Biochemist: The target is a carrier domain-containing protein from Actinomycetes: MKVSTQDQVAAVWRELLEVDTVAVDEDFFELGGHSMLAVQVLYRLTELTGVELELEDFFELGTVAEVAAELDRLRAGRPAAEPVFEGEL

The starting nanobody, numbered sequentially along its chain, is: DVQLVESGGGLVQAGGSLRLSCAASGFTISEDLMYWGRQAPGKGREWVSGIVSERGVTAYASSVKGRFTISRDNAKNTLYLQMNNLKPEDTALYYCARLDLSDGSRWSEELIHWGQGTQVTVSS

A model of the two together, with the target as the first chain:
Amino acid sequence: MKVSTQDQVAAVWRELLEVDTVAVDEDFFELGGHSMLAVQVLYRLTELTGVELELEDFFELGTVAEVAAELDRLRAGRPAAEPVFEGEL
Amino acid sequence: DVQLVESGGGLVQAGGSLRLSCAASGFTISEDLMYWGRQAPGKGREWVSGIVSERGVTAYASSVKGRFTISRDNAKNTLYLQMNNLKPEDTALYYCARLDLSDGSRWSEELIHWGQGTQVTVSS
């Protein structure tokens, strides 16, 4: 089964907030997050997704669902990786 | 060279208001993550509110949202916390802090600068 961006973000929330479950519409800061932890979240999300979010955008988004949607938007705006040309067959 | 000096604390009755100030020197507050924290007697530090970037994007802990407002005056290099509808639970030593974002490649505690704090006491 393919892992959605939302599932990836939720996993990062659970790991760094040290909670078993997270609702996708719960605010990071209401769950006990703080500015320093937000920086660590962004490093983890870049590591998992290859897409960088700015800290100020993270402050505005705040939830798993909103962060995942923005990551998807940024992925869709990137060019697809060019196919490696294979000169043989 | 970096200094953060808090002021504006005091004794106030429940339901009252205070405005805290944090005068910064040695860096430009609009370029970094600035935040307020607090520590009640016998408790750990609690993050209260942060403001980041030149756009001034803010975030708040749920316990203060709607009652507290973080702001800044970039010309004075000064951070503020307007605290309204104060409750006895808000009694704490309030700190401002800076996370230096100029090295965007990593995070560490060495990038954090703290003020000495200003005491806020809310009587019931």
């Amino acid at each position: 089964m393919k892992v959605s961006t939302q599932d990836q973000v939720a996993a990062v929330w659970r790991e760094l907030l040290e909670v078993d479950t997270v609702a996708v519409d719960e605010d990071f800061f209401e769950l006990g997050g703080h500015s320093m932890l937000a920086v660590q979240v962004l490093y983890r999300l870049t590591e998992l997704t290859g897409v960088e979010l700015e800290l100020e955008d993270f402050f505005e988004l705040g939830t798993v669902a909103e962060v995942a949607a923005e990551l998807d938007r940024l992925r869709a705006g990137r060019p697809a990786a060019e196919p490696v040309f294979e000169g043989e067959l | 060279d970096v200094q953060l000096v808090e002021s504006g604390g005091g004794l106030v009755q429940a339901g009252g208001s205070l405005r805290l100030s944090c005068a910064a020197s040695g860096f430009t507050i609009s370029e970094d993550l600035m935040y307020w924290g607090r520590q009640a007697p016998g408790k750990g530090r609690e993050w209260v509110s942060g403001i980041v970037s030149e756009r001034g994007v803010t975030a708040y802990a749920s316990s203060v949202k709607g009652r507290f407002t973080i702001s800044r005056d970039n010309a004075k290099n000064t951070l503020y916390l307007q605290m309204n509808n104060l409750k006895p639970e808000d009694t704490a030593l309030y700190y401002c802090a800076r996370l230096d974002l100029s090295d965007g490649s990593r995070w560490s505690e060495e990038l954090i600068h703290w003020g000495q704090g200003t005491q806020v006491t809310v009587s019931s």

Structural biologist: All structures and binding changes here are computed predictions, not measurements.

Biochemist: Does V to I at position 57, with W to F at 107, weaken the binder's hold?

Structural biologist: Yes, the predicted hold is reduced, so the parent stays. Binder V57 lies against target E56, F59 and E60, and W107 against target V39. The variant has no reliable pose, and neither substitution can be blamed separately.

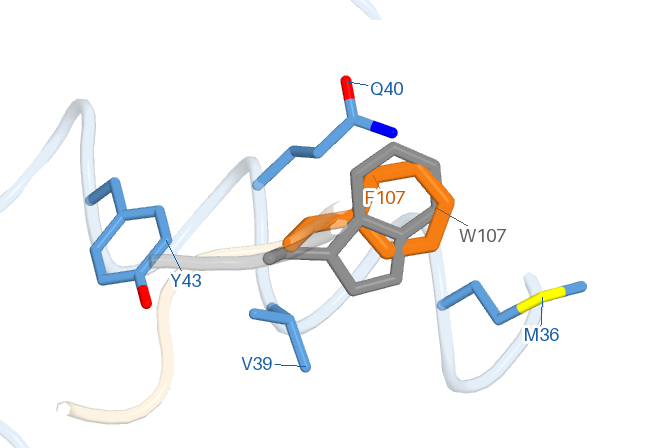
W to F at 107 near target M36, V39, Q40 and Y43, with the old side chain gray, the new orange and target residues blue. These views use one predicted model apiece and draw its polar contacts as dashes; some don't hold up in repeat predictions, and the text doesn't count them.

Biochemist: Would L to N at position 33 make binding worse or better?

Structural biologist: Neither, in the prediction. Leucine touches target S35, L55 and F59, while asparagine keeps only L55. Binder L101 gains contact with target V39, perhaps compensating. The parent keeps L33.

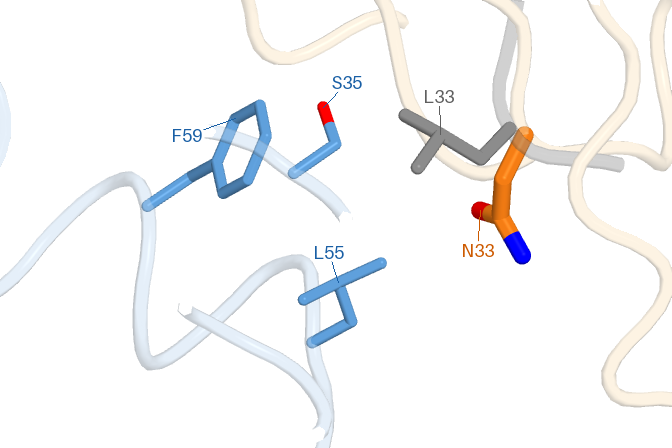
L to N at 33, beside target S35, L55 and F59.

Biochemist: Is S to R at position 105 expected to increase affinity?

Structural biologist: No real change is expected, so serine stays. It only grazes target Y43, and arginine finds no lasting partner.

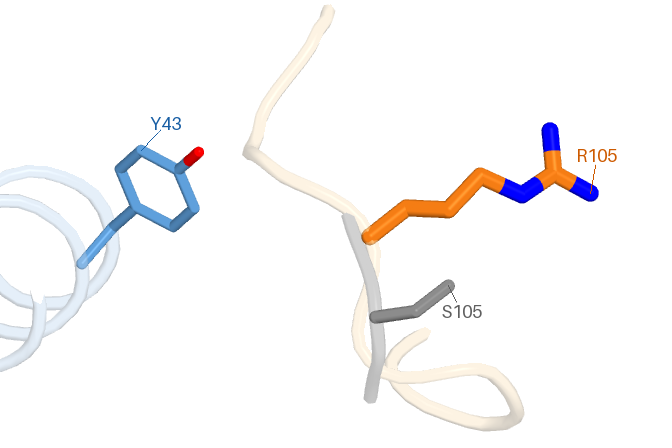
S to R at 105, near target Y43.

Biochemist: With S to Y at position 105, does the binder hold on differently?

Structural biologist: Yes, it is predicted to hold better, and becomes the parent. Where serine hardly reaches the target, tyrosine rests against target L42, E54 and L55, hydrogen bonding to E54 and the L55 backbone. Its ring and hydroxyl probably suit this partly greasy, partly polar patch.

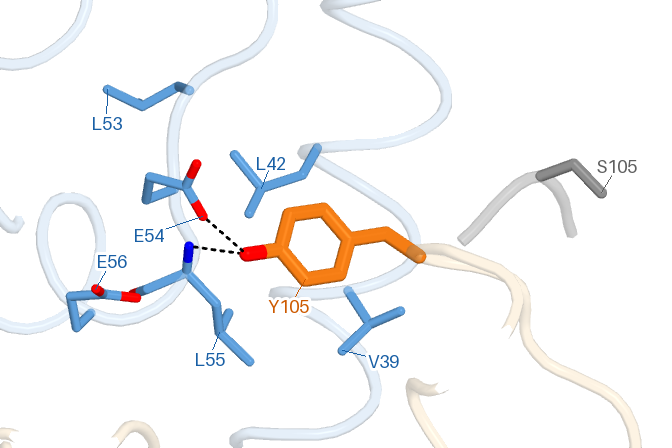
S to Y at 105 near target L42, E54 and L55, with the old binder laid onto the new pose.

Biochemist: Does A to G at position 59 reduce the hold?

Structural biologist: Yes, the modelled hold weakens, so alanine stays. Its methyl group nestles against target F29 and F59. Glycine gives no dependable pose, plausibly because that small hydrophobic contact is gone.

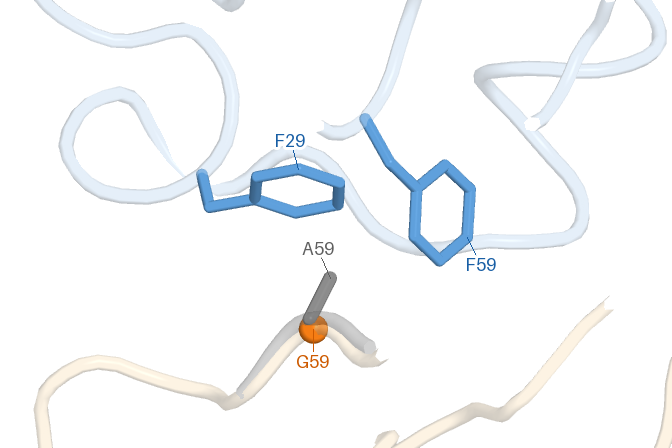
A to G at 59, beside target F29 and F59.

Biochemist: Hypothetically, would L to I at position 101 help or hurt?

Structural biologist: Neither; computed binding is similar, and leucine stays. It merely brushes target L55, and isoleucine makes no steady contact, so little seems at stake.

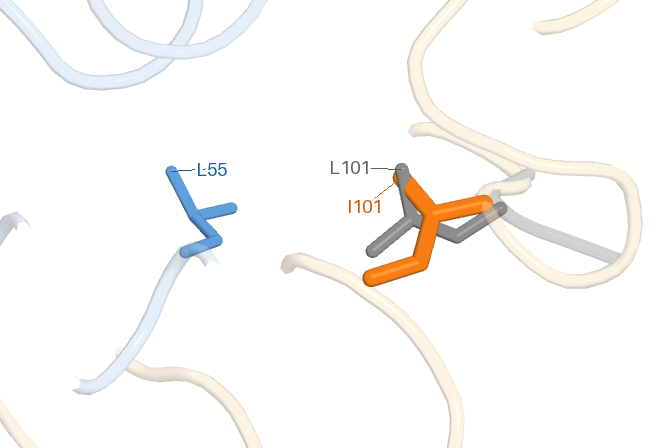
L to I at 101, near target L55.

Biochemist: Should V to L at position 52, with R to Y at 106, raise affinity?

Structural biologist: No, a large decrease is expected, and both are dropped. Binder V52 sits against target L55, E56 and F59, while R106 skims target V39 and Y43. The variant cannot be placed confidently. Leucine may crowd a snug site, but this trial doesn't isolate it.

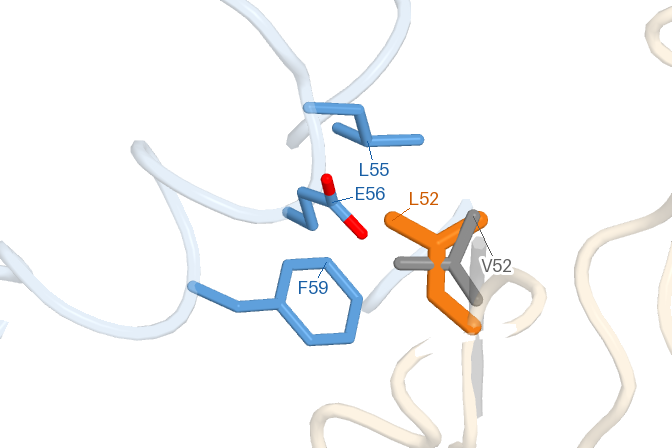
V to L at 52, beside target L55, E56 and F59.

Biochemist: If we swap in S to G at position 53 and V to I at 57, does the hold change?

Structural biologist: Not really; the prediction is much as before, and the parent stands. Glycine loses most of serine's contact with target E56, while isoleucine keeps valine's partners, target E56, F59 and E60. Binder K65 also gains a salt bridge to target E30.

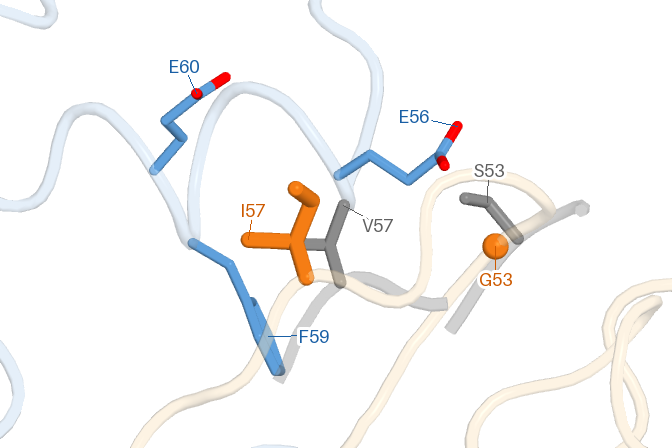
S to G at 53 and V to I at 57, with target E56, F59 and E60.

Biochemist: Does L to Y at position 33, with L to F at 101, loosen the hold?

Structural biologist: Yes, the predicted hold falls sharply, so neither is kept. In the parent, L33 contacts target S35 and L55, and binder L101 just reaches that same leucine. No convincing pose emerges with the two rings; either or both may be too bulky.

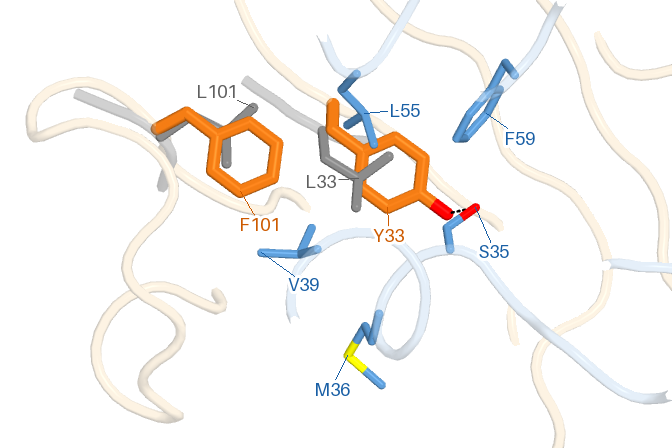
L to Y at 33 and L to F at 101, with target S35, M36, V39, L55 and F59.

Biochemist: Would L to I at position 33, with V to A at 52, bind worse or better?

Structural biologist: Far worse, by prediction, so the parent stays. Its L33 and V52 together cover target S35, L55, E56 and F59, whereas the variant's placement is uncertain. Altered branching at 33, lost bulk at 52, or both could spoil the fit around target L55.

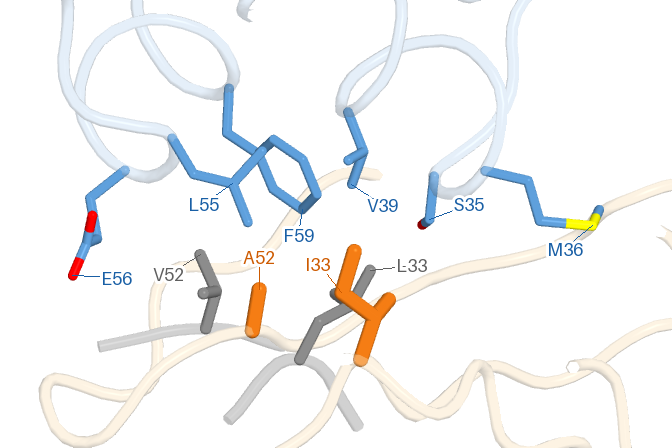
L to I at 33 and V to A at 52, with target S35, L55, E56 and F59.

Biochemist: Is R to S at position 55 expected to increase affinity?

Structural biologist: No, a decrease is expected, and arginine stays. It forms salt bridges with target E56, D57 and E60. Serine scarcely reaches E56, and binder S53 loses its packing there too. This acidic cluster probably favors a long, positive side chain.

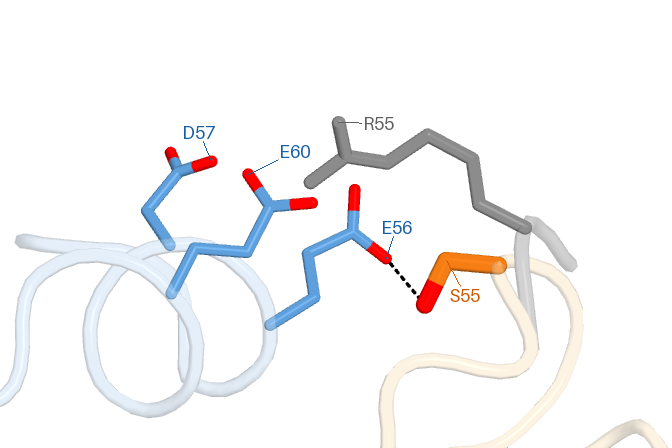
R to S at 55, beside target E56, D57 and E60.

Biochemist: With Y to L at position 35, is the hold any different?

Structural biologist: Not really; modelled binding is about the same, so tyrosine stays. Both side chains lean on target M36, suggesting that this contact needs no aromatic ring.

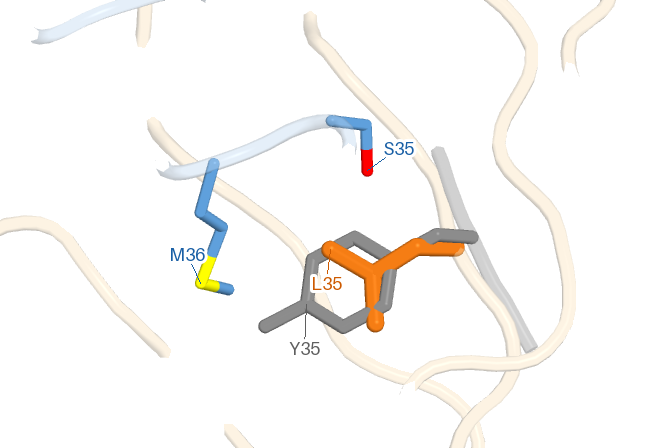
Y to L at 35, beside target S35 and M36.

Biochemist: Does Y to R at position 35, with R to K at 55, reduce the hold?

Structural biologist: Yes, the computed hold is weaker, and both are set aside. Arginine at 35 keeps tyrosine's contact with target M36, but lysine bridges only to target E56, losing D57 and E60, and the binder shifts. The lost bridges may matter, though either substitution could contribute.

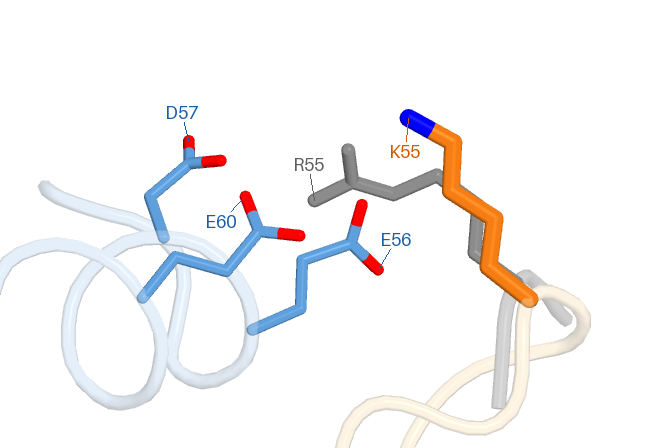
R to K at 55, beside target E56, D57 and E60.

Biochemist: Would Y to N at position 35 make binding worse or better?

Structural biologist: Better, in the prediction, and this becomes the parent. Tyrosine's packing against target M36 gives way to a hydrogen bond from asparagine to target S35. A short amide seems well placed to meet that serine.

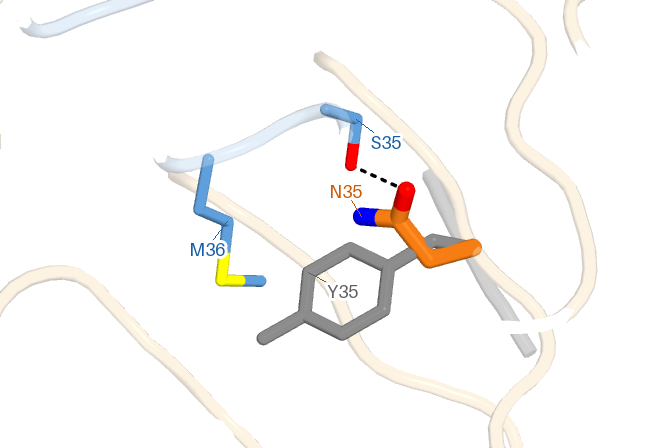
Y to N at 35, beside target S35 and M36.

Biochemist: Should S to G at position 53, with W to F at 107, increase affinity?

Structural biologist: Yes, an increase is expected, and both carry forward. Glycine gives up serine's hydrogen bond and most of its contact with target E56, while binder R55 gains a backbone hydrogen bond to that glutamate. Phenylalanine retains tryptophan's contacts with target M36 and Q40. Glycine may let the loop settle, but neither substitution earns separate credit; each appears earlier, with a different partner and parent, without a gain.

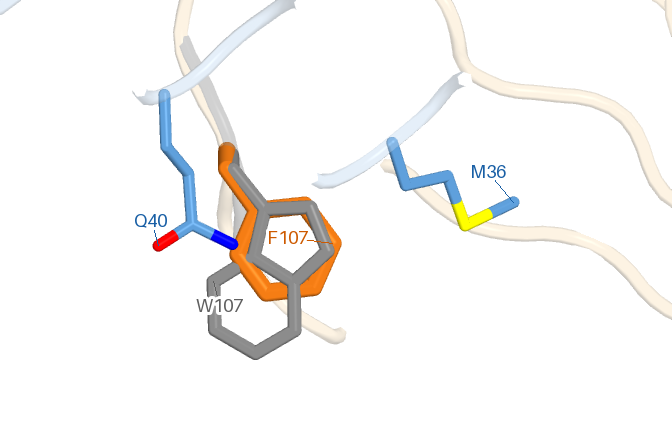
W to F at 107, beside target M36 and Q40.

Biochemist: If we swap in V to I at position 57 and I to V at 112, does the hold change?

Structural biologist: Not really; predicted binding is similar, and the parent stays. Binder residue 57 still meets target E56, F59 and E60, and 112 still meets target M36. These modest size changes seem tolerated together.

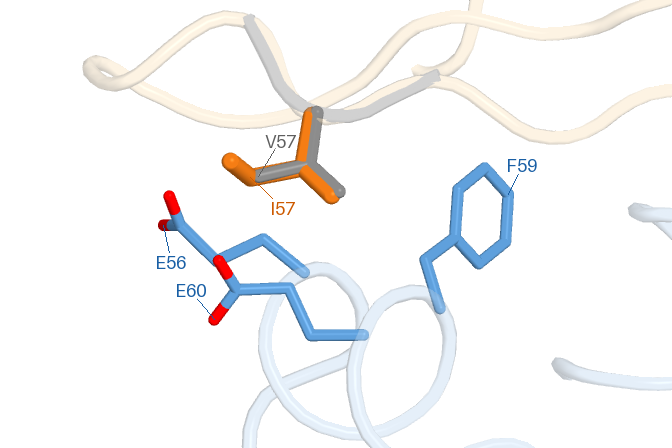
V to I at 57, beside target E56, F59 and E60.

Biochemist: Which design ranks best overall?

Structural biologist: The one combining Y to N at 35, S to G at 53, S to Y at 105 and W to F at 107, which is predicted to bind far better than the start, with a confidently modelled interface: DVQLVESGGGLVQAGGSLRLSCAASGFTISEDLMNWGRQAPGKGREWVSGIVGERGVTAYASSVKGRFTISRDNAKNTLYLQMNNLKPEDTALYYCARLDLSDGYRFSEELIHWGQGTQVTVSS

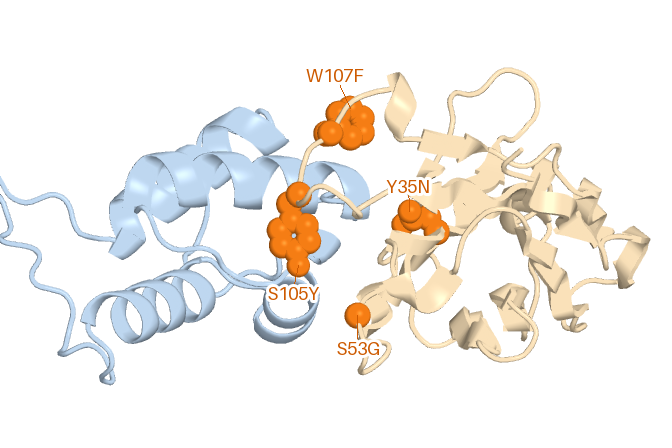
The final complex, target pale blue and binder pale orange, with side chains that differ from the start as orange spheres.

Biochemist: What does this target want from a binder?

Structural biologist: The predictions favor closely fitted hydrophobic side chains, binder L33, V52, V57 and A59, across target F29, L55 and F59. Binder L99, F107 and I112 cover target M36, V39 and Q40. Framework W47, never varied, lies against target F29 and H34 and hydrogen bonds to S35.

For polar contacts, they favor arginine at 55 facing target E56, D57 and E60, tyrosine at 105 reaching target E54 and the L55 backbone, and asparagine at 35 meeting target S35. Glycine at 53 is favored in combination with F107.

They argue against giving up binder R55's salt bridges or A59's methyl group. Reshaping binder L33 or V52 also looks risky: all the largest predicted losses involve one or both, though always in paired substitutions, and asparagine alone at 33 is tolerated.